Reading a nanobody interface on a 2'-phosphotransferase

Our target is a 2'-phosphotransferase from Flustrina, possibly a single domain of it: MASGSPLKPNKSGPTHNVKLSKLLSYILRHGAEKEGLHMLPSGYVKVEDLLKHPKFKGYNLDNIRLVVQNNSKQRFQLNEDGAEALIRANQGHSIDVPDLELTKLEPGEIEFAIHGTYEKCVSSIKEKGLSRMRRQHIHMVVDELQPGKVVSGARQSCDYVVRINVAKAQKDGLEFFKSKNNVILCPGDENGVILPKYFYSIHPRIF

Our starting binder is a nanobody: QVQLVESGGGLVQPGRSLRLSCAASGYTLEWAAVAWYRQAPGKQRELVASIAGGGSTDYADSVKGRFTISRDNGKNTVYLQMNSLKPEDTAVYYCNVDLGYYWGQGTQVTVSS

Predicted complex (target, then binder):
């Protein structure tokens, strides 16, 4: 029976990763202010501040990198490009994140976006296009549908889908933005509208 | 319940024309994205032409100027007019609706002396 002092197996194994992931989720989504951690308006917290906090005793930056890298649902974003490593939750916040930034989409970055709607709106949309009305933007999502595949759960209340040719609209000068929670936003043309000539398709939602 | 039926294929001599039809039942093609694909024996399926719900069309380089896609909403049908046919156009042609949600069974086009 070896008293293997040179063998320290798996202290950073799956159990440690789960505990750290749950702790990061709590702090970054719910508890930063209560725990005395400064959160930037963008939702980022300094990793140095986290690792100095008593709840993070025994963890290091490599542990955080591993949790972020191995998270299949992409719950966290780690930014190490600057002088200080920063981390945030990408979604699920109960706390206020007032400066949620929009990233302008460059031509070619996405080809299609979809807008969910209802049968009663379809005639107006076909005639007049998608209007932002009194809002700042028309809201869409990236087209995640693959040929022949039905994605369940998203926008279950909608019964029609309008697919927007983003590339064509961008060529004509419309601008598209992505929020950090992956909503696609377009202010429309000068009248606040995405005209029907930019629609790739309008069809019933396929369940 | 949705059916796409391609028709209009056949054996023709080089330089002749054919018009393929894709007729739908159980689904309205108006405002649908419709595309024609083709597959020659031993080759990968390739996009030939497409028409968006908003009306814009696109063509593979190999068929530009020779093929025209169009839509007749009164007949719930999309056409592929194929002019100046070449032996290289020999393939099974498939109608596809809404980025692969629905496919027809295909129609054979053979261009041969």
């Amino acid at each position: 029976m070896a008293s293997g002092s040179p063998l320290k197996p798996n202290k950073s194994g799956p159990t440690h990763n789960v505990k750290l992931s749950k702790l990061l989720s709590y702090i970054l989504r719910h508890g930063a202010e209560k725990e005395g951690l400064h959160m930037l308006p963008s939702g980022y917290v300094k990793v140095e501040d986290l690792l100095k906090h008593p709840k993070f005793k025994g963890y290091n930056l490599d542990n955080i990198r591993l949790v972020v890298q191995n998270n299949s649902k992409q719950r966290f974003q780690l930014n190490e490009d600057g002088a200080e490593a920063l981390i945030r939750a990408n979604q699920g916040h109960s706390i206020d994140v007032p400066d949620l930034e929009l990233t302008k989409l460059e031509p070619g970055e996405i080809e299609f976006a979809i807008h969910g709607t209802y049968e009663k709106c379809v005639s107006s949309i076909k005639e007049k296009g998608l209007s932002r009305m009194r809002r700042q933007h028309i809201h869409m999502v990236v087209d995640e549908l693959q040929p022949g595949k039905v994605v369940s759960g998203a926008r279950q209340s909608c019964d029609y889908v309008v697919r927007i040719n983003v590339a064509k609209a961008q060529k004509d000068g419309l601008e598209f933005f992505k929020s950090k929670n992956n909503v696609i936003l377009c202010p429309g043309d000068e009248n606040g509208v995405i005209l029907p000539k930019y629609f790739y398709s309008i069809h019933p939602r396929i369940f | 319940q949705v059916q796409l039926v391609e028709s209009g294929g056949g054996l023709v001599q080089p330089g002749r024309s054919l018009r393929l039809s894709c007729a739908a039942s159980g689904y309205t093609l108006e405002w649908a994205a419709v595309a024609w694909y083709r597959q020659a024996p031993g080759k990968q399926r390739e996009l030939v032409a497409s028409i968006a719900g908003g009306g814009s069309t696109d063509y593979a380089d190999s068929v530009k100027g020779r093929f025209t896609i169009s839509r007749d909403n009164g007949k719930n049908t999309v056409y592929l007019q194929m002019n100046s046919l070449k032996p290289e156009d020999t393939a099974v042609y498939y109608c596809n609706v809404d980025l692969g949600y629905y496919w027809g069974q295909g129609t054979q086009v053979t261009v041969s002396s």

Residues are numbered sequentially along each chain, without an antibody numbering scheme. All structures and binding outcomes here are computational estimates, and none has been measured.

The nanobody sits against a strand of the target. In CDR1, binder Trp31 packs against target Lys126, Pro196, Phe199 and Ile202, and forms a backbone hydrogen bond with Ile202. In CDR2, Gly53 and Gly54 bond backbone to backbone with target Tyr200 and Phe199, respectively, while Ser56 rests on target Lys168. Binder Ala33, Ala52 and, from CDR3, Leu99 gather around Tyr200. Each variant is built on and compared with the incumbent, the best design so far.

Is binding impaired by threonine in place of Gly100 and phenylalanine in place of Tyr101?

Result: No, predicted binding is about the same. Thr100 reaches target Phe207, where glycine had no steady contact, but binder Leu99 loses its packing on Tyr200, so gain and loss may cancel. Neither ring at 101 engages the target steadily. The starting design remains the incumbent.

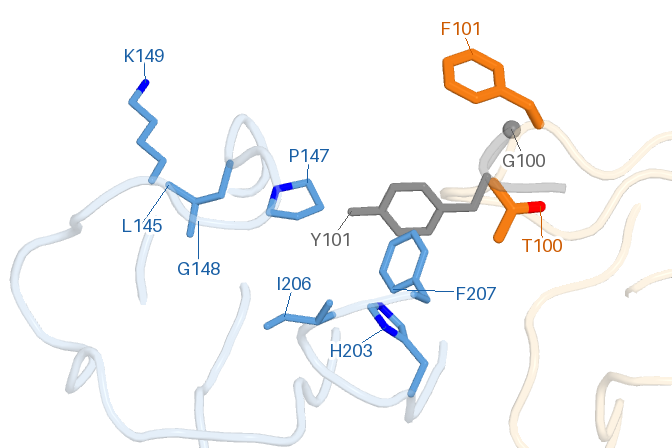
Thr100 and Phe101 near target Pro147, His203 and Phe207, with old side chains gray, new ones orange and target residues blue. These views use one predicted model apiece and draw its polar contacts as dashes; the description keeps to bonds found in a majority of the models.

Could tyrosine in place of Gly53, phenylalanine in place of Tyr101 and glutamine in place of Tyr102 boost affinity?

Result: No, predicted binding falls sharply, and the variant cannot be placed reliably. The two replaced tyrosines had no steady contacts, whereas Gly53 bonded to the backbone of target Tyr200. A large ring may not fit where backbones approach so closely, though the mutations are not separated.

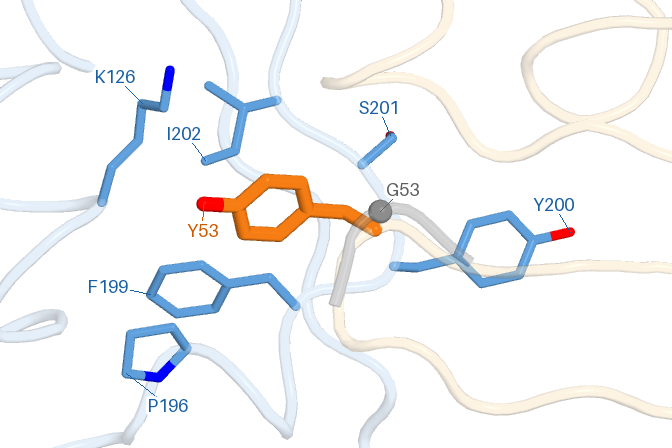
Tyrosine in place of Gly53, near target Phe199, Tyr200 and Ser201.

Would passing over tryptophan in place of Ala32, leucine in place of Ala52 and proline in place of Leu99 mean missing a better binder?

Result: No, modelled binding declines, with no dependable pose. Binder Ala52 and Leu99 both lay against target Tyr200, and Ala32 brushed Tyr200 and Ser201. Enlarging both alanines could crowd this patch, while proline restricts the CDR3 backbone.

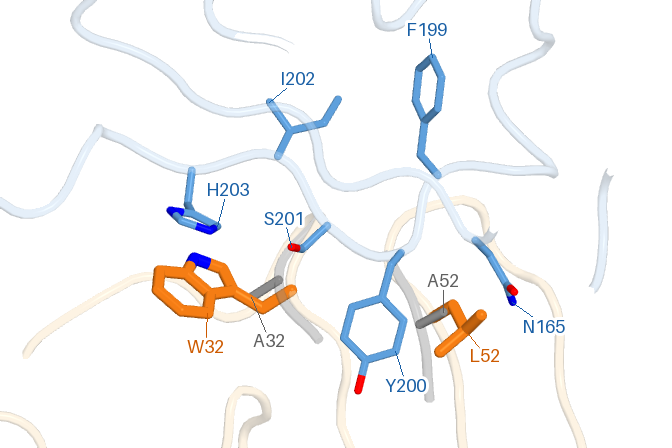
Trp32 and Leu52 in place of alanines, around target Tyr200 and Ser201.

How would you characterise the effect of phenylalanine in place of Trp31, valine in place of Ala33 and asparagine in place of Asp98?

Result: Strongly unfavourable in the prediction, which settles on no convincing complex. Trp31 spanned four target residues, and a smaller ring may cover them poorly. Branched valine could also crowd target Tyr200, where Ala33 fitted. Asp98 only grazed target Ser201 and His203.

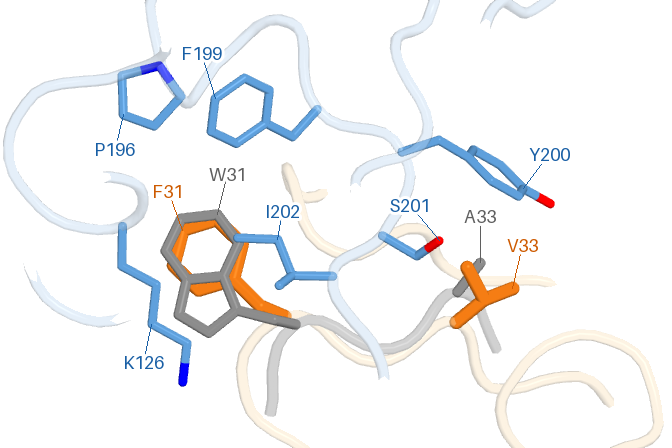
Phe31 and Val33 in place of tryptophan and alanine, near target Lys126, Pro196, Phe199, Tyr200 and Ile202.

Do asparagine in place of Ala32 and glycine in place of Asp98 weaken or strengthen binding?

Result: They weaken predicted binding. Asn32 extends alanine's light touch on target Tyr200 and Ser201 to Ile202 and His203, while Gly98 loses aspartate's faint contacts. These small shifts explain little, although glycine might loosen CDR3.

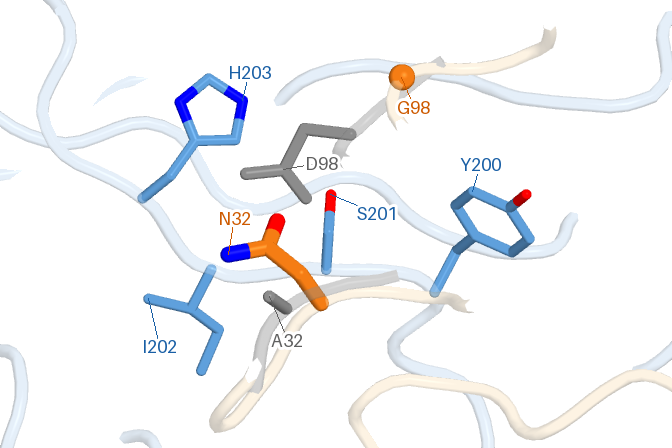
Asn32 and Gly98 in place of alanine and aspartate, beside target Tyr200 to His203.

Is binding impaired by asparagine in place of Gly53, aspartate in place of Leu99 and serine in place of Gly100?

Result: Yes, severely in the model, and the pose becomes uncertain. Gly100 had no steady partner, but Gly53 and Leu99 both met target Tyr200. Aspartate puts a charge where leucine offered the ring a nonpolar surface, and asparagine adds bulk at the backbone pairing. Either could be costly.

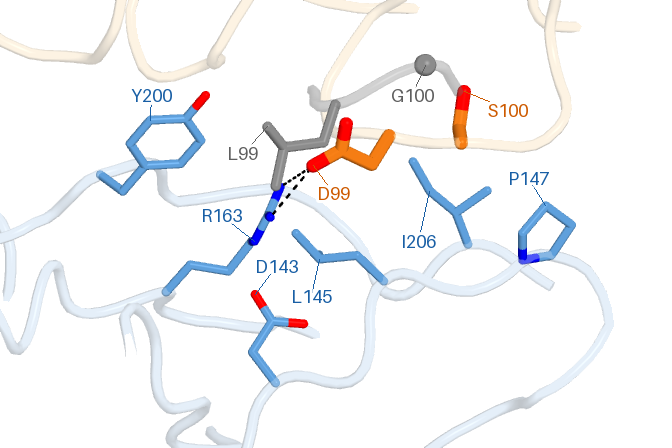
Asp99 and Ser100 in place of leucine and glycine, near target Leu145, Arg163 and Tyr200.

Could threonine in place of Ser56, alanine in place of Gly100 and glycine in place of Tyr101 boost affinity?

Result: Yes, predicted binding improves. Thr56 keeps serine's contact with target Lys168, Ala100 newly packs on target Phe207, and position 101 still has no steady partner. Binder Asp98, itself unchanged, now packs against and hydrogen-bonds to Tyr200. CDR3 may be seated better, though no single mutation can claim the credit. All three enter the new incumbent.

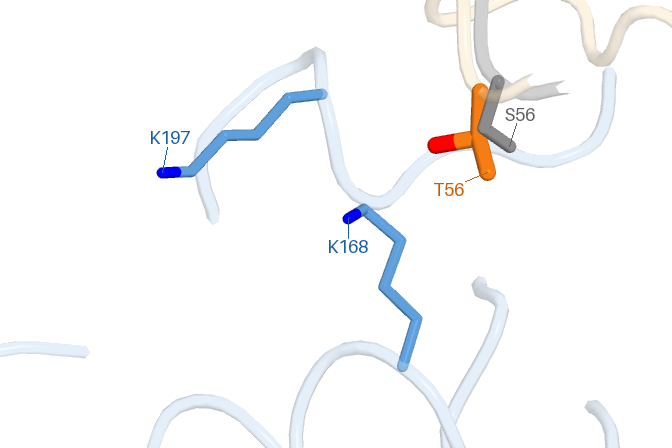
Threonine in place of Ser56, beside target Lys168 and Lys197.

Would passing over phenylalanine in place of Tyr27, asparagine in place of Asp98 and threonine in place of Ala100 mean missing a better binder?

Result: No, binding is expected to decline. Either ring at 27 lies against target Phe207, but Thr100 only skims that residue, where alanine packed. Asn98 trades aspartate's hydrogen bond and packing with target Tyr200 for contact with His203, and binder Leu99 loses its contact with target Arg163. Together these suggest a less snug CDR3.

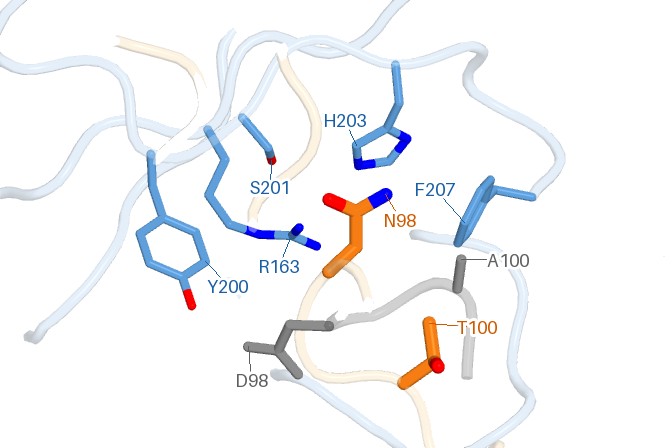
Asn98 and Thr100 in place of aspartate and alanine, near target Tyr200, His203 and Phe207.

How would you characterise the effect of glutamate in place of Ala32, proline in place of Asp98 and isoleucine in place of Leu99?

Result: Favourable, as computed binding improves. Ile99 keeps leucine's packing on target Arg163 and Tyr200 and adds His203. Glu32 brushes Tyr200 through His203, where alanine brushed only Tyr200. Pro98 gives up the hydrogen bond and merely grazes Tyr200, so that bond appears dispensable; proline may compensate by stiffening the loop. This variant becomes the incumbent.

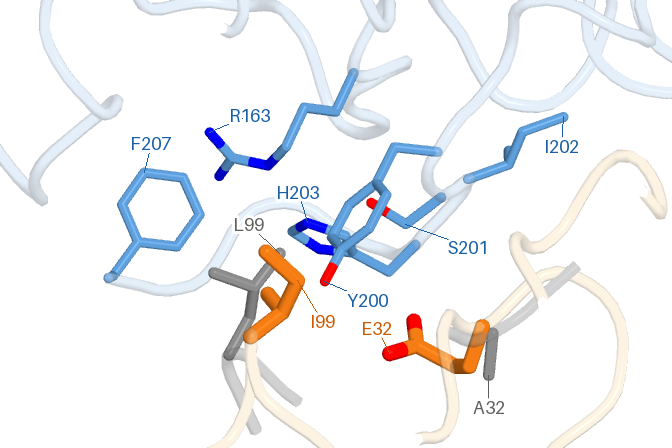
Ile99 and Glu32 in place of leucine and alanine, near target Arg163, Tyr200 and His203.

Do aspartate in place of Glu30 and valine in place of Ile99 weaken or strengthen binding?

Result: They strengthen predicted binding. Neither acid at 30 holds a steady contact. Val99 retains target Arg163, Tyr200 and His203, adds Leu145 and Phe207, and makes a backbone hydrogen bond with Gly148. A shorter side chain plausibly lets the loop settle closer, making valine the likelier cause, though it is not tested alone. Both mutations are carried forward.

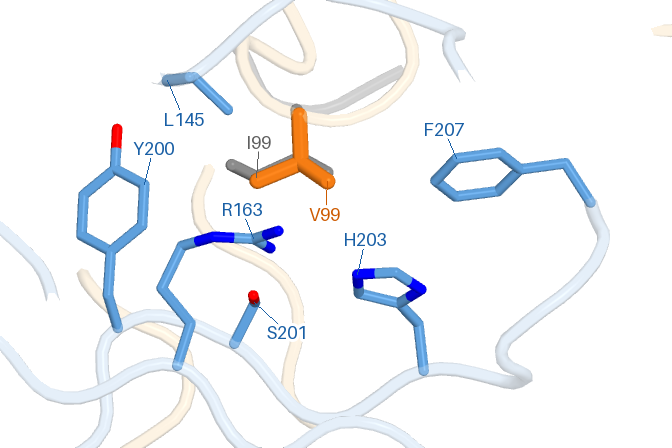
Valine in place of Ile99, among target Leu145, Arg163, Tyr200, His203 and Phe207.

Is binding impaired by glutamate in place of Trp31 and methionine in place of Val99?

Result: Yes, predicted binding drops steeply, and no trustworthy pose emerges. Both of the binder's broadest contacts change at once. Glutamate is a poor substitute for tryptophan against nonpolar target Pro196, Phe199 and Ile202, and methionine may be too long for valine's niche.

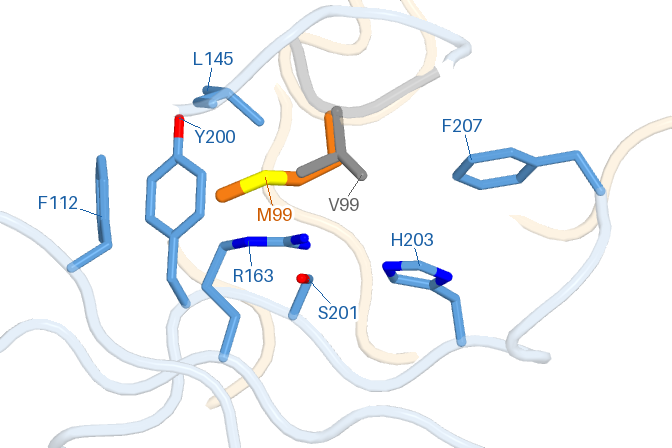
Methionine in place of Val99, laid onto the earlier design's pose, near target Leu145, Arg163, Tyr200 and Phe207.

Could valine in place of Glu32, alanine in place of Gly53 and glycine in place of Pro98 boost affinity?

Result: No, modelled binding is much weaker. Ala53 keeps the backbone bond to target Tyr200, but Val32 no longer reaches His203, and Gly98 loses proline's light contacts with Leu145, Pro147 and Tyr200. Elsewhere, binder Ala33 loses a backbone bond to Tyr200, and Thr56 loses both its packing on target Lys168 and a hydrogen bond to the Lys197 backbone. Added bulk at 53 or a looser CDR3 may shift the whole fit.

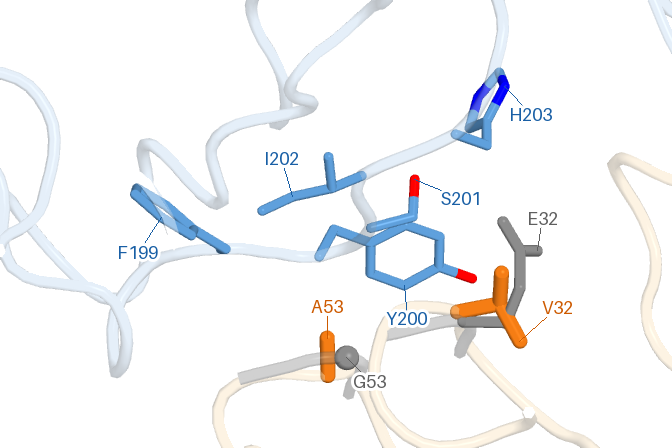
Val32 and Ala53 in place of glutamate and glycine, along target Phe199 to His203.

Would passing over isoleucine in place of Gly53 and methionine in place of Gly54 mean missing a better binder?

Result: No, predicted binding is far poorer, and the placement is unreliable. These glycines paired with the backbone of target Tyr200 and Phe199. Glycine permits close approach and unusual backbone angles, and bulky replacements probably compromise one or both.

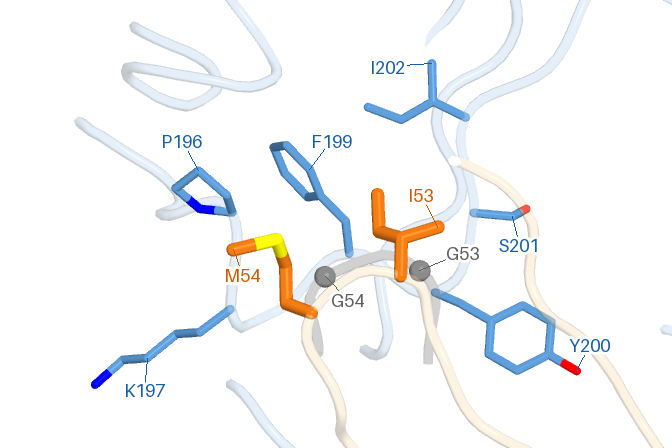
Ile53 and Met54 in place of glycines, near target Pro196, Phe199 and Tyr200.

How would you characterise the effect of glutamine in place of Thr56, tryptophan in place of Asp58 and tyrosine in place of Ala100?

Result: Very unfavourable for computed binding. Gln56 still meets target Lys168 but lacks threonine's bond to Lys197, and Trp58 forfeits aspartate's salt bridge with Lys168. Tyr100 exchanges target Phe207 for packing on His203 and Ile206 and hydrogen bonds to His203 and the Pro204 backbone. Meanwhile binder Ala33 and Val99 lose their backbone bonds, and Val99 leaves Phe207. The new contacts evidently do not repay the losses.

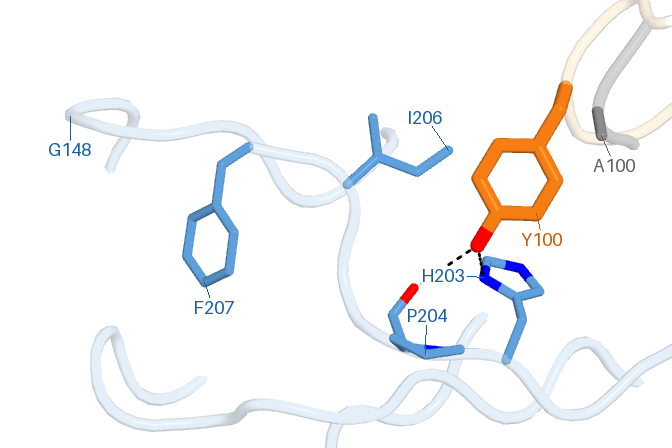
Tyrosine in place of Ala100, near target His203, Pro204, Ile206 and Phe207.

Do serine in place of Glu32, valine in place of Thr56 and isoleucine in place of Gly101 weaken or strengthen binding?

Result: They greatly weaken predicted binding. Ser32 brushes only Tyr200 of the target strand. Val56 has threonine's shape without its hydroxyl, loses the bond to target Lys197 and hardly meets Lys168. Ile101 loses glycine's faint contact with target Pro147 and Gly148. Binder Ala33 also loses its backbone bond, and Val99 slips off target Leu145, so the damage seems widely spread.

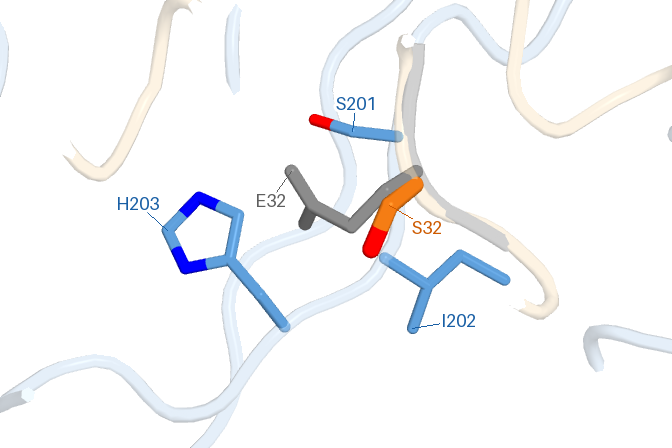
Serine in place of Glu32, beside target Ser201, Ile202 and His203.

The best design overall carries Asp30, Glu32, Thr56, Pro98, Val99, Ala100 and Gly101, and is predicted to bind far better than the start, with a confidently modelled interface: QVQLVESGGGLVQPGRSLRLSCAASGYTLDWEAVAWYRQAPGKQRELVASIAGGGTTDYADSVKGRFTISRDNGKNTVYLQMNSLKPEDTAVYYCNVPVAGYWGQGTQVTVSS

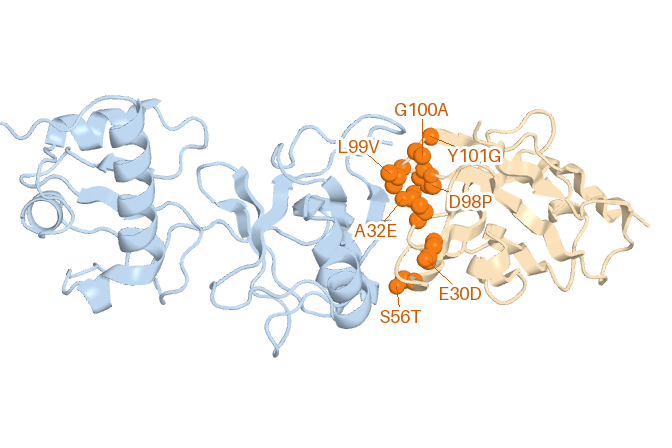
The final complex, with the target pale blue, the binder pale orange and side chains that differ from the start as orange spheres.

So what does this target want? The predictions favor a binder that pairs its backbone with target Phe199, Tyr200 and Ile202, using glycines at 53 and 54, alanines at 33 and 52 around Tyr200, and tryptophan at 31 over the neighbouring nonpolar patch. They favor threonine at 56 to bond with the target's Lys197 backbone and aspartate at 58 to pair with its Lys168. In CDR3 they favor compact nonpolar residues: valine at 99 among target Leu145, Arg163, Tyr200, His203 and Phe207, and alanine at 100 against Phe207. Glu32, Pro98 and Gly101 accompany the gains while making only light contact.

The predictions discourage any side chain at 53, bulk at 54 or 100, replacing Trp31, a charged or long residue at 99, and glycine at 98. Since every variant combines mutations, these preferences are inferences from groups of changes.